Target, a YceI-like lipid/polyisoprenoid-binding protein from Psychroflexus: MKRKVINSLLVLSLIATAASCKSDKKTETSDVKETRETSSLASTYNVNLEQSKINWIGSKPAEQHKGQISLSESRLSVNEGELQGGDITIDMKTINVLDLEGQEKEDLENHLKGYANGKEDHFFNVNKYPEANFEITGVEHKEGQTLLSGNLTLKETSKNITFPVQVSMNEADDSLILTSKDIVLDRTEWGIKFMSKSFVENLGDKFIDDQMKIAFDLKAYKAE

Starting design, a 63-residue minibinder: NDGDSGEDEEEEFQLFLKLLTALIKSFLKKLAEAIANGASEEEIEEIFEEFLERLEVIFSMFF

Predicted structure:
Amino acid sequence: MKRKVINSLLVLSLIATAASCKSDKKTETSDVKETRETSSLASTYNVNLEQSKINWIGSKPAEQHKGQISLSESRLSVNEGELQGGDITIDMKTINVLDLEGQEKEDLENHLKGYANGKEDHFFNVNKYPEANFEITGVEHKEGQTLLSGNLTLKETSKNITFPVQVSMNEADDSLILTSKDIVLDRTEWGIKFMSKSFVENLGDKFIDDQMKIAFDLKAYKAE
Amino acid sequence: NDGDSGEDEEEEFQLFLKLLTALIKSFLKKLAEAIANGASEEEIEEIFEEFLERLEVIFSMFF
């Protein structure tokens, strides 16, 4: 009897913990910040475009969509084994929906990119804004975490965000891996307000969640 | 086809009207409450500015 109760309590606690982890806290934003000047001794790491991606998740009450976006030429600066700076360019033309196929996939990708006539600015308007950018403004080590701060530019708006990352370096092949968990952003802070219940009432179940999630998954190699 | 497009346009227009109606009702309610409570000119201007911002969002969704 006690073992069954204890096991049930542990399972219930674990389920509650997992549910809590799924309910990520929105990332705080601020006005843009100045970049730090990199040391002349810093090494440049080139982000490998084939091994790197941005993962994303967007949600409605009835369904969730996920996908990836590729990077274009991006660099990180490392000094004395520490990530110090960098500039990450996101190729918005490569928005890729992974959970749909065929016409549904194409329709959602076109809508997100703004390729559908009359719907250019619903989301990202990629013809006008082909690139997004994350410019590193700081790296802080706090309570066993590495916190990465940078200016995220989507469309016409730039905001500074800070989020935990894991940075791993391998001296054998001069590589660097930078990953994050889901970064929870409020899309309306970048002016992306299509079907937002913060700005439109009486949407019922037609609303699109203001919160979107992105995650960095980067592999980079020291430049020669 | 064109007929399906016509039905989609009608459905989209009905959604636009529904959302616009909700905005107008909310705006009029806020304005009436503000006047009844003796709101300042500045507070009333904020109510109008919010209305115009939300109106712009609704129009941008459909036009």
């Amino acid at each position: 009897m006690k073992r069954k109760v204890i096991n049930s309590l542990l399972v219930l606690s674990l389920i509650a913990t997992a549910a809590s982890c799924k309910s990520d806290k929105k990332t705080e934003t601020s006005d843009v910040k100045e970049t730090r000047e990199t040391s002349s001794l810093a090494s440049t790491y080139n982000v490998n475009l084939e091994q790197s991606k941005i993962n994303w998740i967007g949600s409605k009450p009835a369904e969730q969509h996920k996908g990836q976006i590729s990077l274009s030429e991006s660099r990180l600066s490392v000094n004395e084994g520490e990530l110090q700076g960098g500039d990450i360019t996101i190729d918005m033309k490569t928005i890729n929906v992974l959970d749909l196929e065929g016409q549904e996939k194409e329709d959602l990708e076109n809508h997100l990119k703004g390729y559908a006539n009359g719907k250019e600015d619903h989301f990202f308007n990629v013809n006008k804004y082909p690139e997004a950018n994350f410019e590193i403004t700081g790296v802080e080590h706090k309570e066993g975490q590495t916190l990465l701060s940078g200016n995220l530019t989507l469309k016409e708006t730039s905001k500074n965000i800070t989020f935990p990352v894991q940075v791993s370096m391998n001296e054998a092949d001069d590589s660097l891996i930078l990953t994050s968990k889901d970064i929870v952003l409020d899309r309306t802070e970048w002016g992306i307000k299509f079907m937002s219940k913060s700005f439109v009432e009486n949407l019922g179940d037609k609303f699109i969640d203001d919160q979107m999630k992105i995650a960095f998954d980067l592999k980079a190699y020291k430049a020669e | 086809n064109d007929g399906d497009s016509g039905e989609d346009e009608e459905e989209e227009f009905q959604l636009f009207l529904k959302l616009l109606t909700a905005l107008i009702k909310s705006f009029l309610k806020k304005l009436a409450e503000a006047i009844a409570n003796g709101a300042s000119e500045e507070e009333i201007e904020e109510i109008f500015e919010e209305f115009l911002e939300r109106l712009e969002v609704i129009f941008s969704m459909f036009f």

The site lies in the target's loops, around H122 and the stretch from K193 to K206. Binder helix 1 meets target V200 to L203 and K206, while helix 2 lies against H122 and much of K193 to V200. All structures and binding effects here are computed, and none has been tested experimentally. Each trial changes the parent, the best binder so far.

## Trial 1

What does L15E+A22W do in helix 1?

Prediction: It gives a far poorer predicted binder. In the parent, L15 rests against target K206 and A22 against N202, but the variant cannot be placed reliably. Lost nonpolar contact or crowding by tryptophan could be responsible.

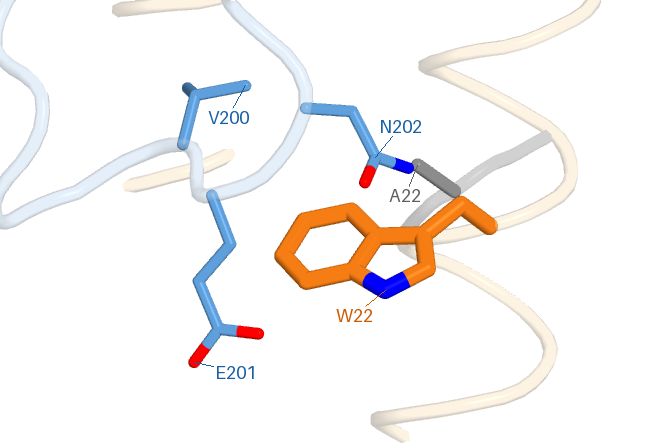
A22W beside target V200, E201 and N202, with the old side chain gray, the new one orange and the target blue. Only one of the repeated predictions is pictured each time, with dashes for its possible hydrogen bonds; the description keeps to bonds found in a majority of the models.

## Trial 2

How does K18E+L19W+S26R fare in helix 1?

Prediction: It underperforms in silico. K18 originally contacts target N202, L19 meets V200 and L203, and S26 hydrogen-bonds to E201. With a reversed charge and two larger side chains, no dependable binding mode emerges.

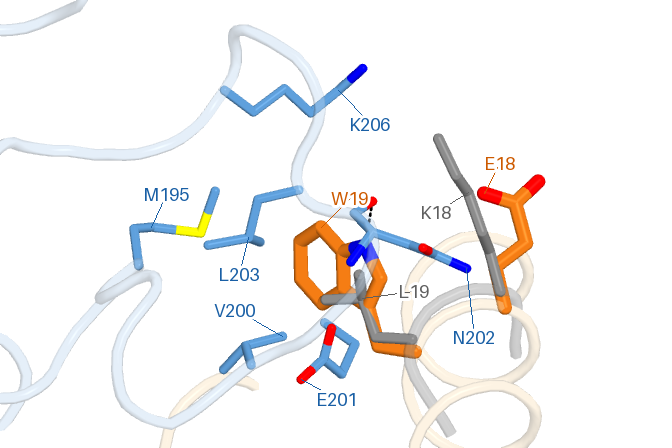
L19W and K18E with target M195, V200 to L203, and K206.

## Trial 3

What follows from L15V alone?

Prediction: The variant is a poorer predicted binder. Leucine lies against target K206, whereas valine leaves the binder's placement uncertain. The shorter, beta-branched residue may reach the lysine less easily or suit the helix less well.

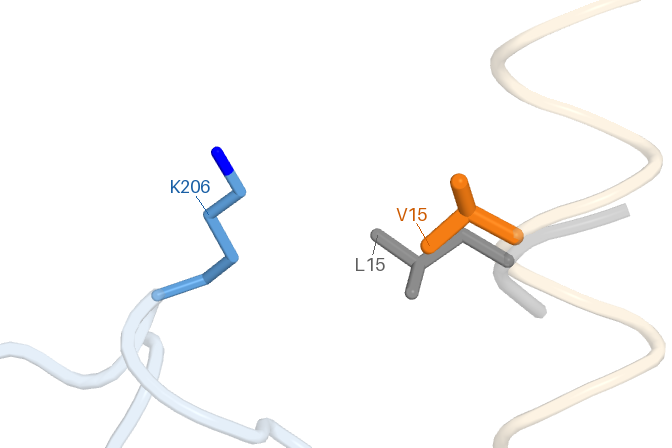
L15V beside target K206.

## Trial 4

What is the effect of A36E?

Prediction: Predicted binding is about the same, and the starting design remains the parent. Neither residue at this helix 1 position makes lasting contact with the target.

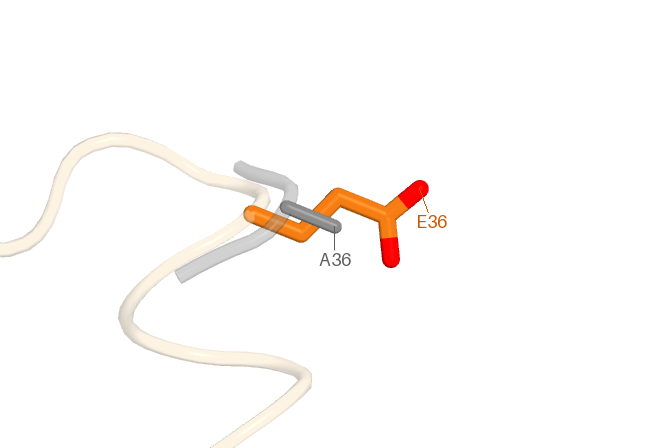
A36E, with no target residue close enough to show.

## Trial 5

What happens with S60M in helix 2?

Prediction: It outperforms the parent in silico and is carried forward. Serine only grazes target H122. Methionine settles against D121, H122 and F194 and forms a backbone hydrogen bond with H122. Its long, flexible side chain probably fills space that serine leaves empty.

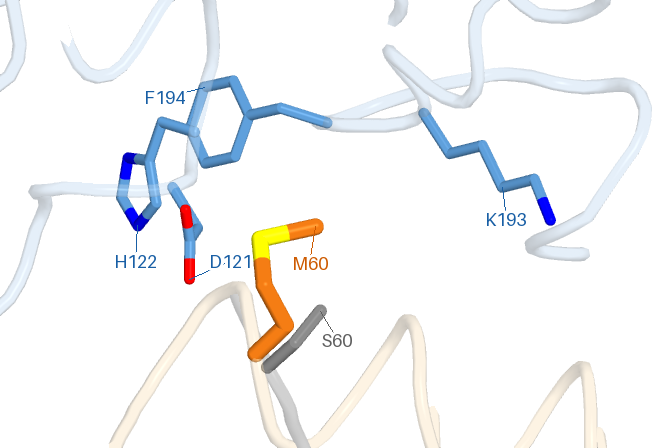
S60M among target D121, H122, K193 and F194.

## Trial 6

How does R54N+I58E in helix 2 compare?

Prediction: It underperforms by a wide margin in silico. The parent's R54 hydrogen-bonds to the backbone of target S198 and leans on F199, while I58 covers V200. The variant has no convincing placement, perhaps because asparagine lacks reach or glutamate puts charge against a nonpolar surface.

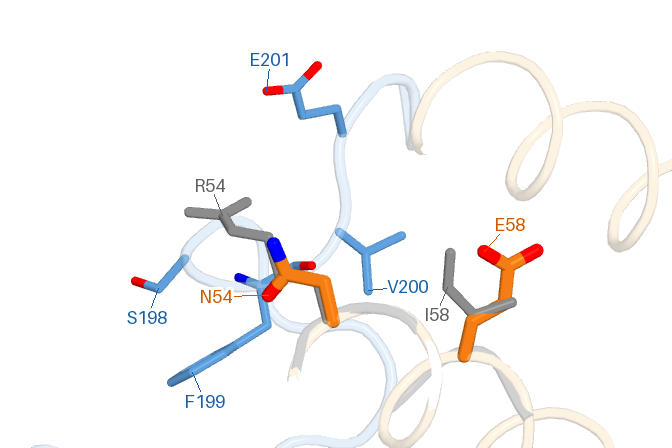
R54N and I58E, overlaid on the parent's pose, with target S198 to E201.

## Trial 7

What comes of E53P+V57T+M61F?

Prediction: The result is a much poorer predicted binder. In the parent's helix 2, E53 forms a salt bridge with target K193, V57 contacts K193 and F199, and M61 meets F194 and M195. The variant's position is unresolved. Proline removes the charge and may distort the helix, though the other changes could also contribute.

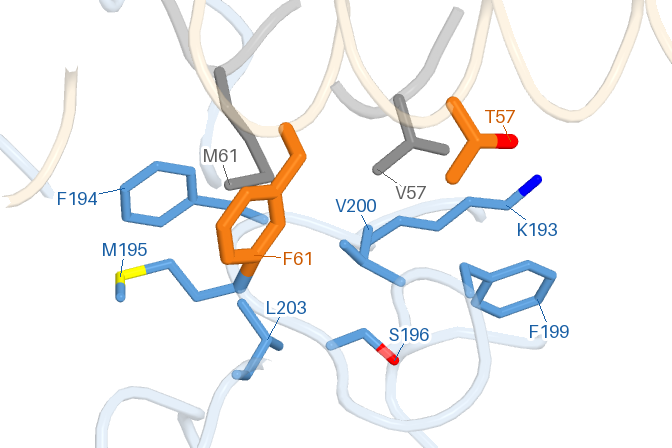
M61F and V57T with target residues including K193, F194, M195 and F199.

## Trial 8

Where does R54H+M60F+M61Q leave the design?

Prediction: It underperforms heavily in silico. R54 normally meets target S198 and F199, and both methionines engage H122 and F194. No reliable complex is modeled afterward. A shorter histidine, a rigid ring and a polar amide could each disturb this fit.

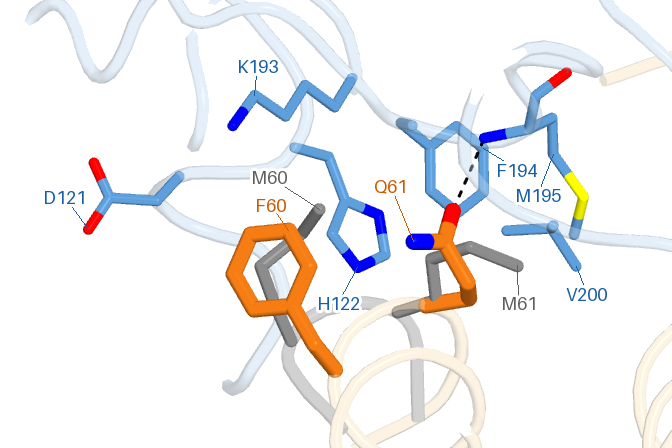
M61Q and M60F with target residues including D121, H122, F194 and M195.

## Trial 9

What does S26A+E53Q do across the two helices?

Prediction: This is a far poorer predicted binder. A26 loses serine's hydrogen bond to target E201. Q53 still touches F199 but cannot form the salt bridge to K193. Side-chain sizes change little, which suggests that one or both polar interactions matter.

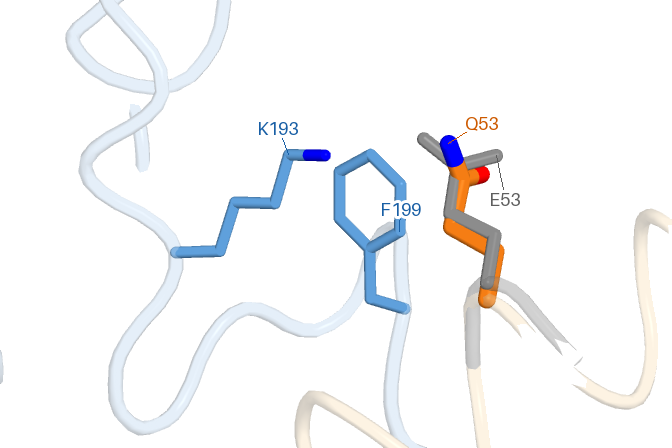
E53Q beside target K193 and F199.

## Trial 10

How does E53H+F63W fare?

Prediction: In silico, it underperforms sharply. H53 contacts target K193 and F199, with a hydrogen bond to K193 replacing the salt bridge. The binder's terminal residue only brushes target G118 in either form. Lost negative charge is the likelier cause, although it is not isolated.

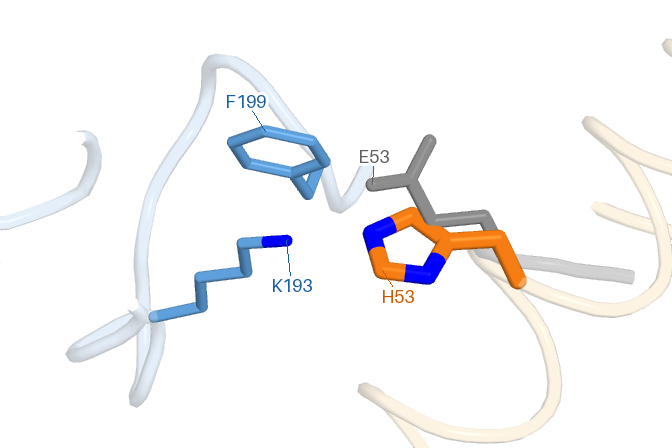
E53H beside target K193 and F199.

## Trial 11

What is the effect of M60Y?

Prediction: Tyrosine makes a poorer predicted binder. The backbone hydrogen bond to target H122 survives, but packing against D121, H122 and F194 disappears and the binder shifts. A rigid ring seems less able than methionine to follow this surface.

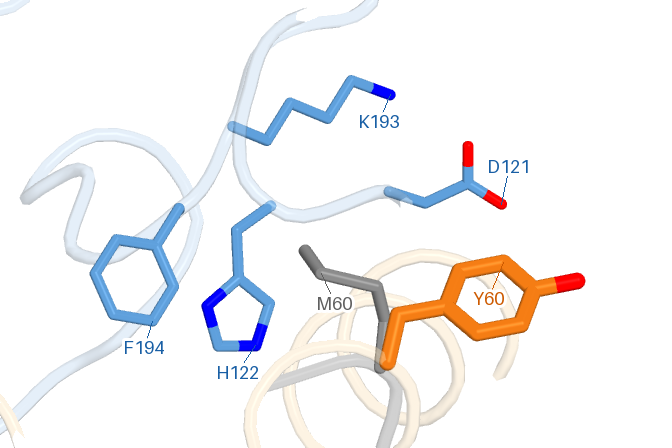
M60Y with target D121, H122, K193 and F194.

## Trial 12

What happens with D2N+L19V?

Prediction: The pair yields a better predicted binder and becomes the parent. Binder loop position 2 has no persistent target contact before or after. L19 touches target V200, N202 and L203, whereas V19 keeps only V200. These contacts do not explain the gain, and either change could be responsible.

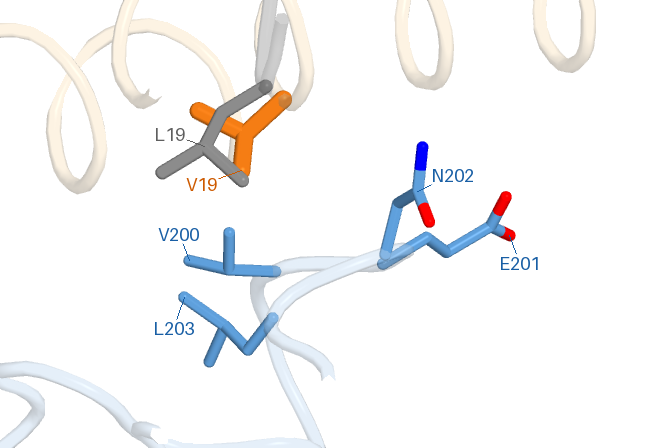
L19V with target V200 to L203.

## Trial 13

How does L15F+M60R compare?

Prediction: It underperforms the parent in silico. F15 adds target M195 and L203 to the K206 contact. R60 keeps the backbone hydrogen bond to H122 but loses methionine's packing, and binder M61 loses contact with target V200. The losses on helix 2 may outweigh anything phenylalanine adds.

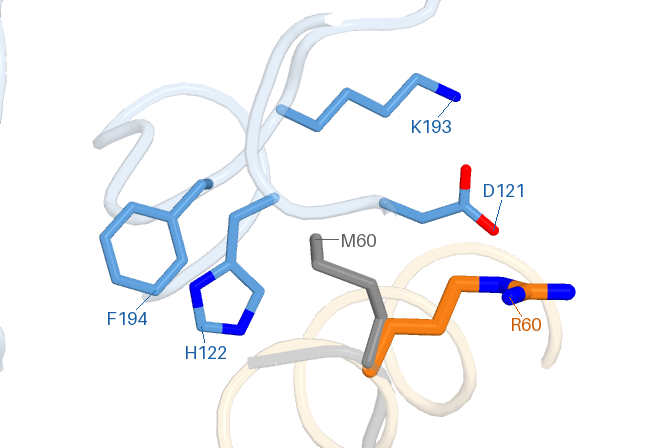
M60R with target D121, H122, K193 and F194.

## Trial 14

What follows from A22S+S26T+F63Q?

Prediction: The variant outperforms in silico, and all three changes are kept. In this parent, A22 and S26 only skim the target. Now S22 hydrogen-bonds to target N202, and T26 both hydrogen-bonds to and rests against E201. Q63, like F63, merely grazes G118. The small hydroxyl side chains plausibly account for the gain, though no change is tested alone.

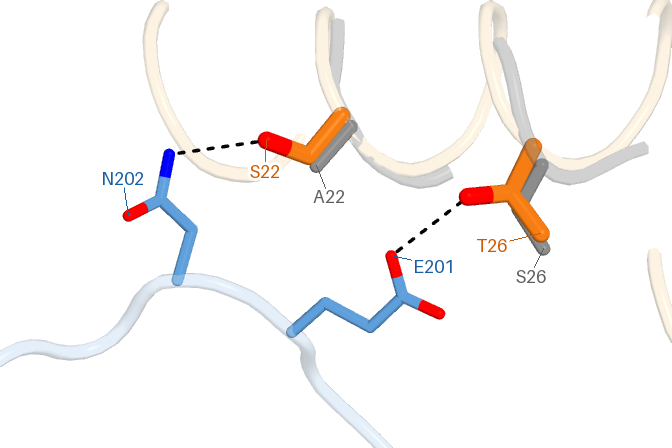
A22S and S26T beside target E201 and N202.

## Trial 15

What does D4M+E11D do?

Prediction: It roughly matches the parent in silico and is not kept. Loop residue M4 gains a glancing contact with target K119, while D11 in helix 1 loses glutamate's salt bridge to K206. That bridge may contribute little, unless the changes offset each other.

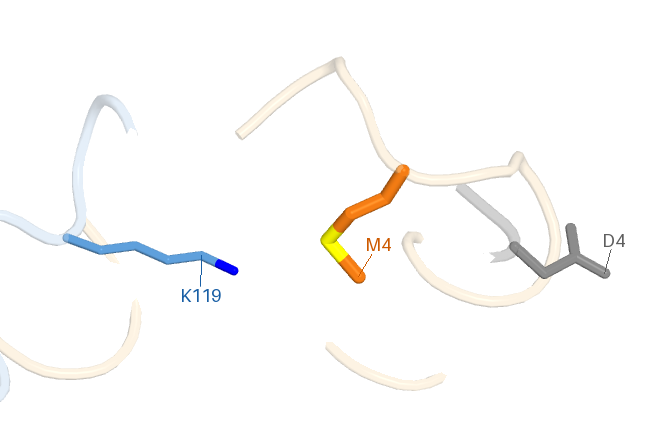
D4M near target K119, with the parent overlaid on the new pose.

## Trial 16

How does E50D fare in helix 2?

Prediction: Modeled binding is essentially unchanged, so the parent stays. Neither acid holds a target contact. Binder R54 gains a hydrogen bond to the backbone of target F199, without evident benefit.

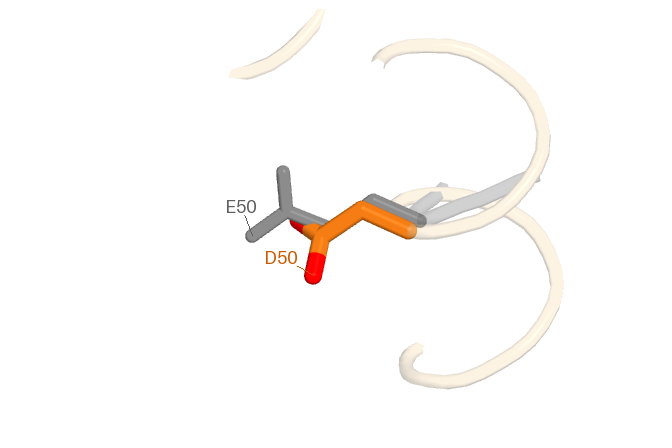
E50D, with no target residue near enough to draw.

## Trial 17

What comes of Q14R+L17I+A36E?

Prediction: It is a comparable predicted binder and is not carried forward. These helix 1 positions make no sustained target contact before or after, which probably explains their tolerance.

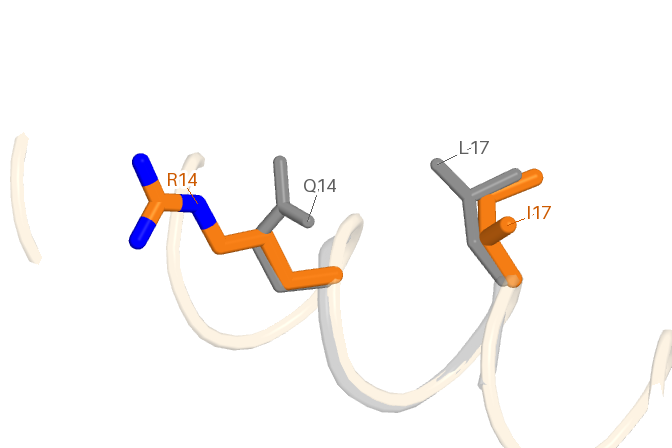
Q14R and L17I, with no target residue in range.

## Trial 18

What do A36E+E50D do together?

Prediction: They perform about as well as the parent in silico, and it is retained. Neither position engages the target. The hydrogen bond from binder R54 to the backbone of target F199 reappears, again to no clear effect.

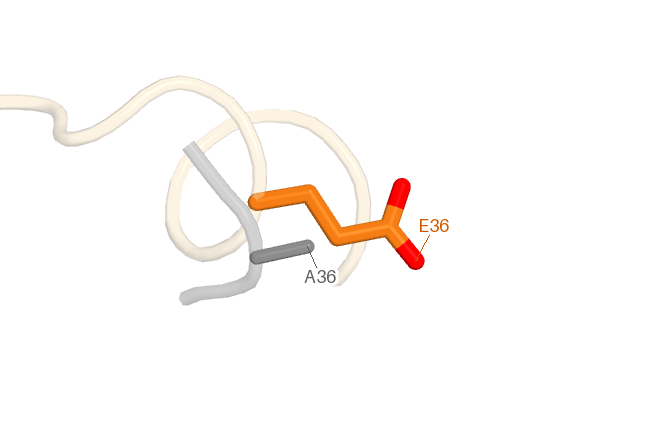
A36E, with no target residue close enough to draw.

## What the target wants

The best design carries D2N+L19V+A22S+S26T+S60M+F63Q and is a far better predicted binder than the start, with a confidently modeled interface.

Final sequence: NNGDSGEDEEEEFQLFLKVLTSLIKTFLKKLAEAIANGASEEEIEEIFEEFLERLEVIFMMFQ

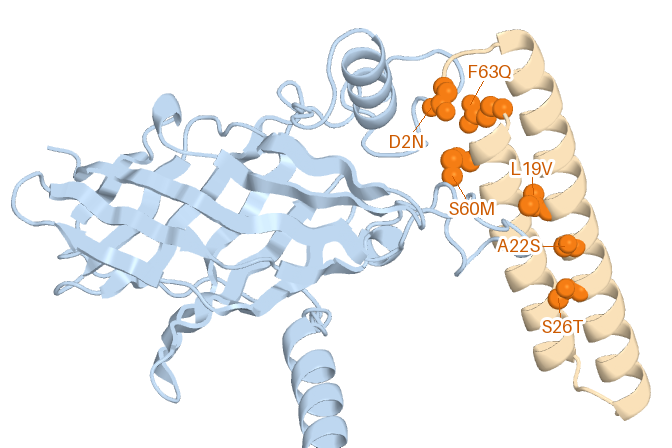
The final complex, with the target pale blue, the binder pale orange and side chains that differ from the start as orange spheres.

On helix 2, the predictions favor flexible methionine at 60 against target D121, H122 and F194, the one gain traced to a single change. They also favor keeping nonpolar V57, I58 and M61 over target F194, M195, F199 and V200, a negative E53 opposite K193, and R54 reaching the S198 backbone, although that evidence comes from combined changes.

On helix 1, they favor leucine at 15 against target K206 and, again within combinations, compact valine at 19 against V200 and small hydroxyl residues at 22 and 26 facing N202 and E201. Changes at binder positions 14, 17, 36 and 50 make little difference.

The predictions argue against valine at 15 and tyrosine at 60. With less certainty about each individual change, they also discourage tryptophan at 19 or 22, phenylalanine or arginine at 60, polar residues on the nonpolar face of helix 2, and removing the charge at 53.